Mutating a nanobody against a DUF1840 protein from Roseateles

The target, a DUF1840 domain-containing protein: MLYCFKSKAAADVIMMADSAEAVLRLMGRDPSPQGILVSAELAGYIQKLEAGVADDEAQFQRAVDEAVAAGQPAPRRQGVTLRQRAWPLRDLMQRSLKEGADVVWGV

The starting nanobody: QVQLVESGGGSVQPGGSLRLSCVVSGYLSGIYFKGWFRQVPGKGLEWVSGIDALDGKTYYADSVKGRFTISQDNAKNTVYLQMNSLKPEDTAMYYCAAQGYDPLVGGFELYWGKGTQVTVSS

The site combined a hydrophobic patch on the target's strands (Leu2, Val13, Ile14, Met16) with helices bearing Arg85, Trp87, Pro88, Asp91 and Arg95. The nanobody's Phe33, Phe37, Trp47, Tyr59 and Leu110 covered the patch, while its Tyr32, Tyr101 and Phe108 gathered around Trp87. Its Asp52 and Asp55 formed salt bridges with Arg85, and Glu109 with Arg95. Numbering is sequential along each chain, rather than following an antibody scheme. All structures and effects here were computed, and none was confirmed by experiment.

The first variant combined L54Y and Y59F in CDR2 and was expected to hurt badly. Tyr54 kept the leucine's contact with the target's Val80 and also reached Gln84. Phe59 stayed on Met16 but brought a ring with no hydroxyl against the target's Asp18, possibly a poor match for a carboxylate. Either mutation could have been responsible.

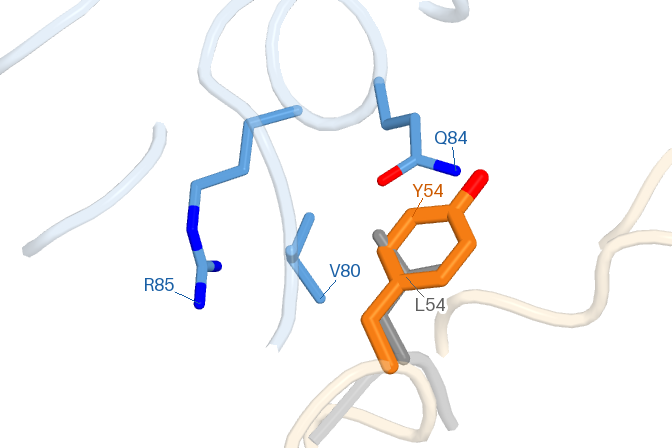
L54Y near the target's Val80, Gln84 and Arg85, with the old side chain gray, the new one orange and target residues blue. Throughout, dashed lines are the polar contacts of just the one model drawn; the text goes by what most predictions agree on, which may be fewer bonds.

V105W, in CDR3, was predicted to destabilize the complex. The valine had only grazed the target's Arg95, and the tryptophan found no lasting partner. The added bulk may have disturbed the loop, though the contacts gave no clear explanation.

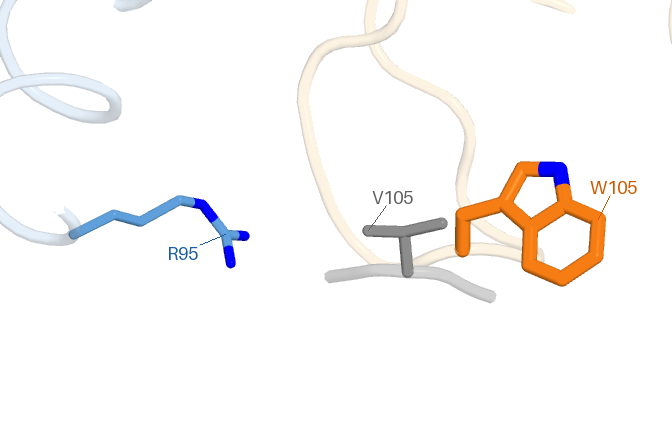
V105W with the target's Arg95.

Q99N, also in CDR3, was expected to help, and it became the best design so far. The glutamine had touched the target's Val13 and hydrogen-bonded to the Ile14 backbone. Asparagine bonded to the backbone of both Asp12 and Ile14, while the nanobody's Tyr32 moved onto Val13 and its Asp52 bonded to Ser19. The shorter amide probably let the nanobody sit more snugly against the strand.

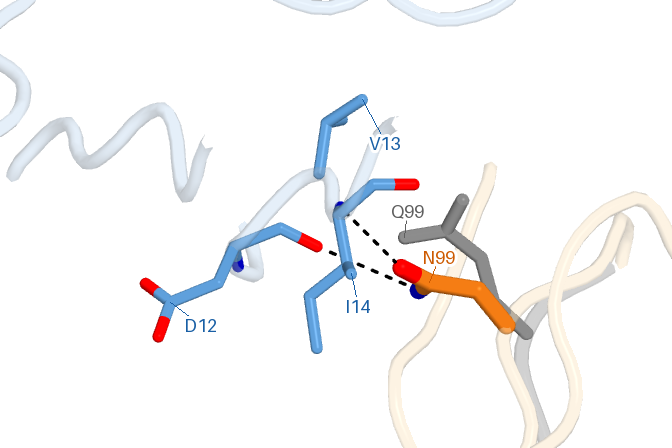
Q99N beside the target's Asp12, Val13 and Ile14.

With Asn99 carried forward, D55W in CDR2 and L110I in CDR3 together had a strongly negative predicted effect. Trp55 gave up the salt bridge to the target's Arg85 for contact with Val80. Ile110 still met Ile14, as the leucine had, but the nanobody's Asn99 lost its bond to Asp12. The bulky ring or the branched isoleucine might each have upset the fit.

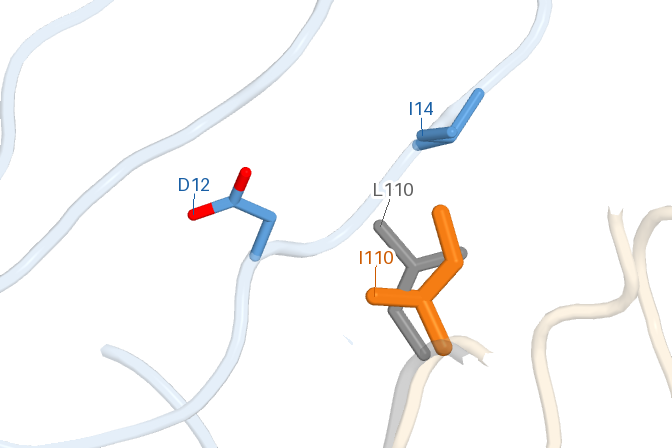
L110I next to the target's Asp12 and Ile14.

G30N, in CDR1, was predicted to make little difference and was set aside. Asparagine reached the target's Trp87, where glycine had made no stable contact, but the nanobody's Phe33 slipped off Leu2, perhaps cancelling any gain.

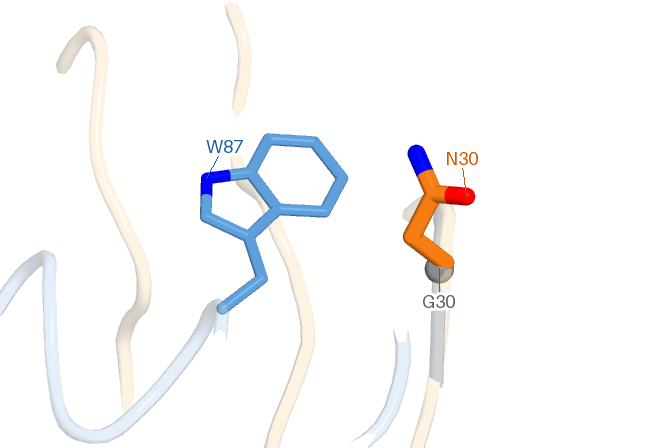
G30N with the target's Trp87.

For F108E, in CDR3, the predicted effect was again neutral. The phenylalanine had lain across the target's Trp87, Pro88 and Asp91. Glutamate kept the latter two but put its negative charge near Asp91, and the nanobody's Tyr101 also left Trp87. The contacts did not explain this tolerance, and Phe108 stayed.

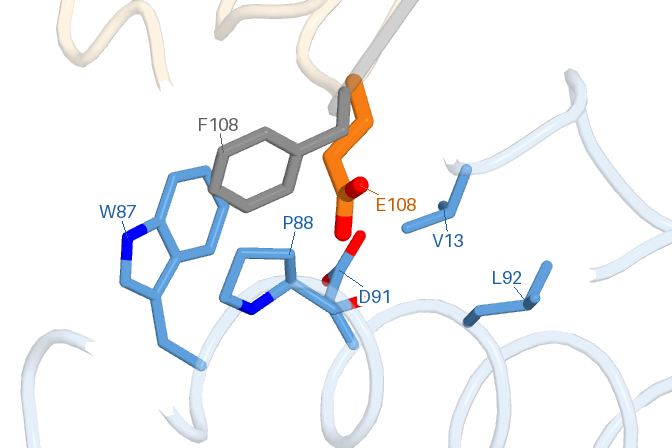
F108E among the target's Val13, Trp87, Pro88, Asp91 and Leu92.

The CDR1 variant Y32M was expected to be a weaker binder. The tyrosine had spanned the target's Val13 and Pro88, whereas methionine left Val13 and lay against Arg85 and Pro88. A flat ring probably filled the space between strand and helix better than a flexible chain.

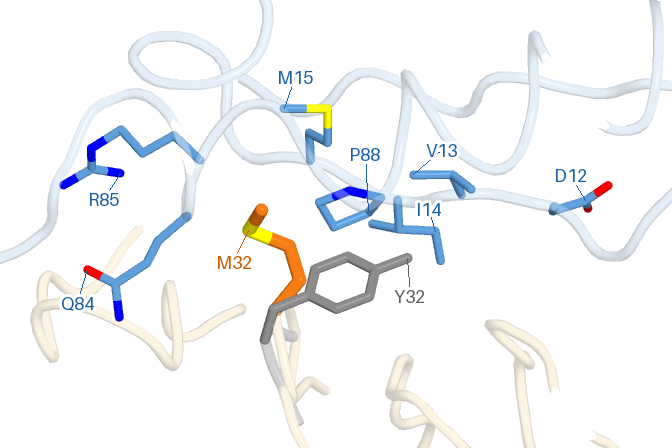
Y32M amid the target's Asp12 to Met15, Gln84, Arg85 and Pro88.

Next door, F33N was predicted to destabilize the complex severely. The phenylalanine had covered the target's Leu2, Ile14 and Met16. Asparagine offered only a hydrogen bond to the Ile14 backbone, and the nanobody's Trp47 lost Met16 as well. A small polar group was apparently no substitute for burying this hydrophobic patch.

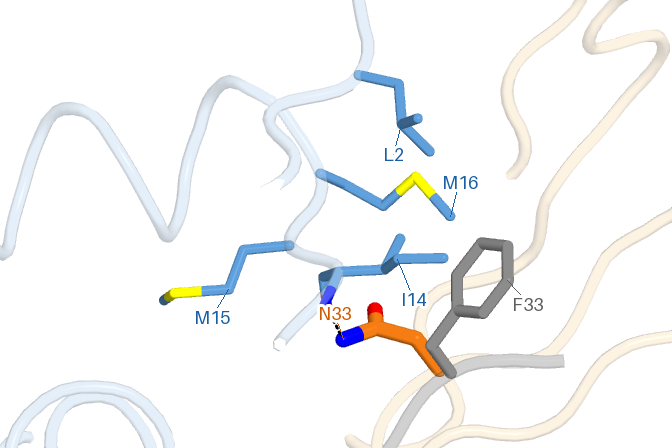
F33N facing the target's Leu2, Ile14, Met15 and Met16.

Y32M returned alongside the CDR3 mutation G107Q, and the pair was expected neither to help nor to hurt. Met32 again left the target's Val13, now touching Met15, Arg85 and Pro88. Gln107 hydrogen-bonded to Arg95, which glycine had scarcely reached. Since Y32M alone had been unfavorable, the glutamine seemed to compensate, but neither was kept.

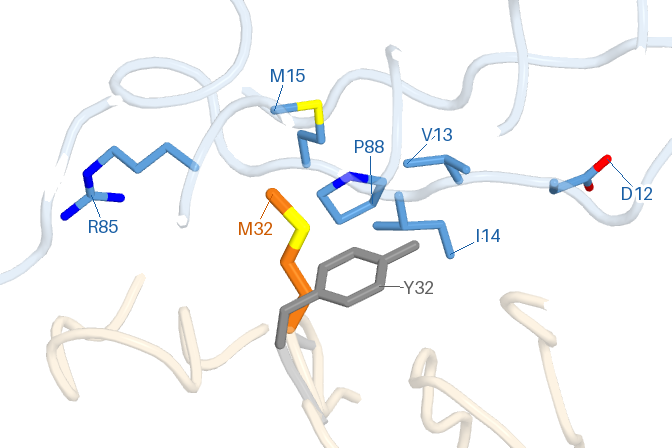
Y32M with the target's Asp12 to Met15, Arg85 and Pro88.

G30N together with E109Q, in CDR3, was predicted to stabilize the complex, making this the best design so far. Asn30 again rested on the target's Trp87, this time with Phe33 keeping its hold on Leu2. Glu109 no longer had its original salt bridge in the parent design, and both it and the glutamine merely brushed the target's Ala11. Removing an unpaired charge may have mattered, given that G30N alone had been neutral, but E109Q was never tried separately.

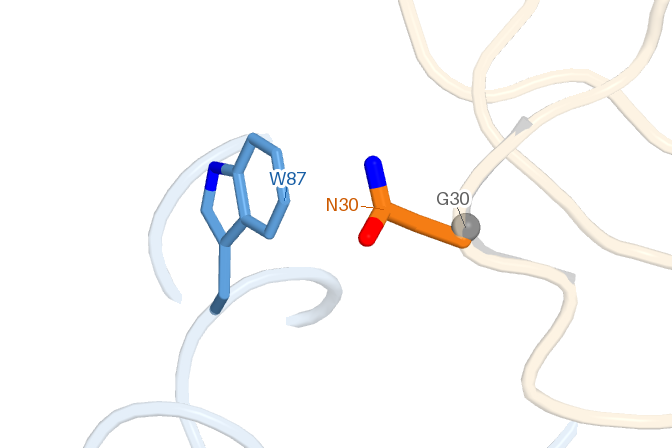
G30N beside the target's Trp87.

On this new background, G107Y was expected to hurt. The ring leaned on the target's Arg95, previously almost out of reach, but the nanobody's Gly106 lost its backbone hydrogen bond to that arginine, and Phe37 lost Leu2. The rigid ring may have displaced the loop.

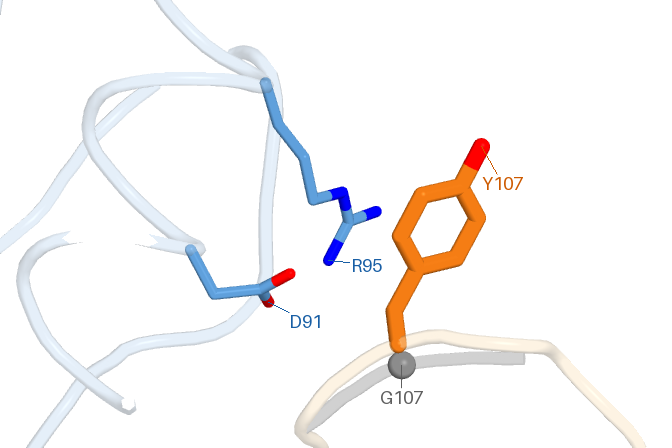
G107Y near the target's Asp91 and Arg95.

G107R left the prediction essentially unchanged and was not adopted. Arginine also lay against the target's Arg95, despite their like charges, but cost no other contacts. Like glutamine, it was perhaps flexible enough to fit where tyrosine had not.

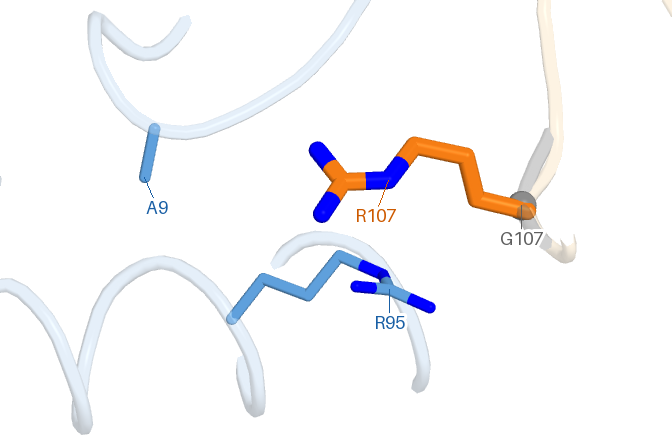
G107R with the target's Ala9 and Arg95.

The reversion N99Q was expected to give a much weaker binder. Glutamine made the same backbone hydrogen bonds to the target's Asp12 and Ile14 as asparagine, so those bonds alone could not explain the preference. The extra methylene probably made for a more strained fit.

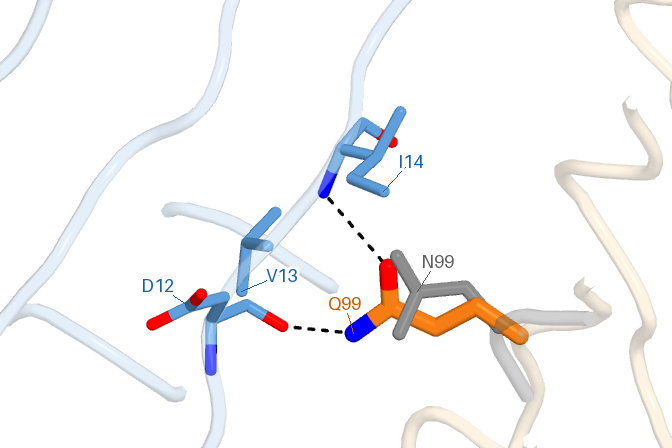
N99Q alongside the target's Asp12, Val13 and Ile14.

D55M had no appreciable predicted effect, and the aspartate was retained. Methionine lay against the target's Val80 and Arg85, and the salt bridges from the nanobody's positions 52 and 55 to Arg85 both disappeared. The new packing, plus a salt bridge from the nanobody's Lys57 to Asp18, may have made up the loss. This also suggested that charge removal alone had not caused the penalty in the earlier D55W variant.

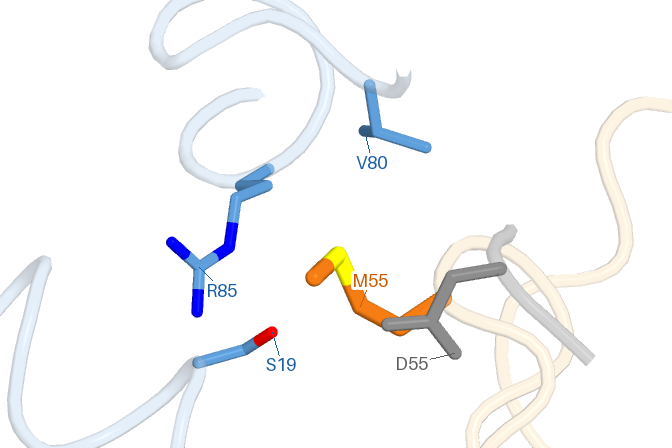
D55M near the target's Ser19, Val80 and Arg85.

The predicted effect of D52E, in CDR2, was negative. Glutamate kept the hydrogen bond to the target's Ser19 and touched Met16, but lost the salt bridge to Arg85. Its extra length seemed to misplace the carboxylate, with too little gained in return.

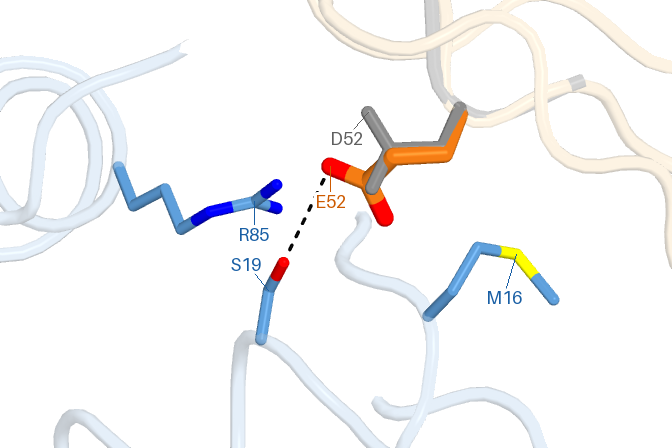
D52E among the target's Met16, Ser19 and Arg85.

Y32F was expected to help and became the best design so far. Phenylalanine spanned the target's Val13 and Pro88 just as tyrosine had, so no new contact explained the gain. Plausibly, this nonpolar spot suited the ring better without a hydroxyl to bury.

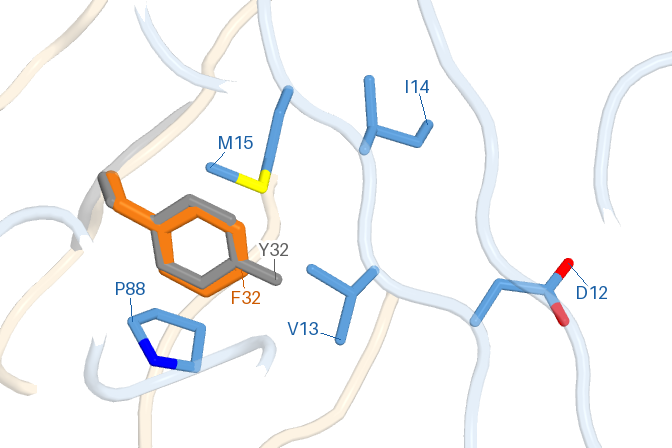
Y32F with the target's Asp12 to Met15 and Pro88.

That variant, carrying G30N, Y32F, Q99N and E109Q, was the best overall. It had a confidently modelled interface and was expected to be a much stronger binder than the starting nanobody.

Its sequence: QVQLVESGGGSVQPGGSLRLSCVVSGYLSNIFFKGWFRQVPGKGLEWVSGIDALDGKTYYADSVKGRFTISQDNAKNTVYLQMNSLKPEDTAMYYCAANGYDPLVGGFQLYWGKGTQVTVSS

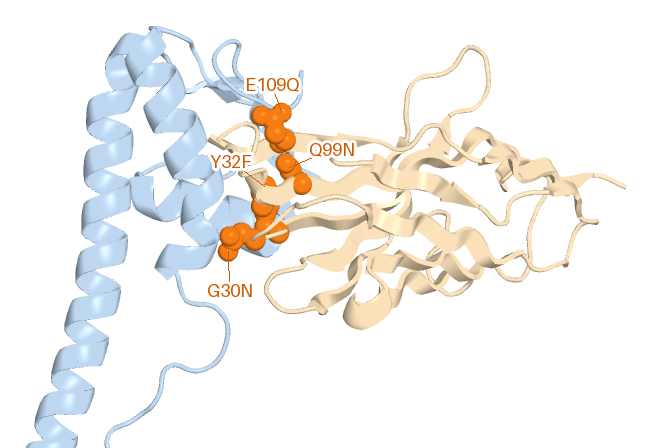
The final complex, with the target pale blue, the nanobody pale orange and the mutated side chains as orange spheres.

For this target, the predictions favor a hydrophobic cover over Leu2, Ile14 and Met16, centered on the nanobody's Phe33 and supported by Phe37, Trp47, Tyr59 and Leu110. They favor phenylalanine at position 32, between the target's Val13 and Pro88, and the short amide of Asn99 against the backbone of Asp12 and Ile14. Aspartate is preferred to glutamate at 52, facing Ser19 and Arg85, and Asn30 is favored together with an uncharged Gln109. Positions 55 and 108 appear more forgiving, and 107 accepts flexible polar side chains. The things to avoid are a small polar residue at 33, methionine alone at 32, longer side chains at 52 and 99, and bulky aromatics at 105 and 107, along with the pairs L54Y with Y59F and D55W with L110I.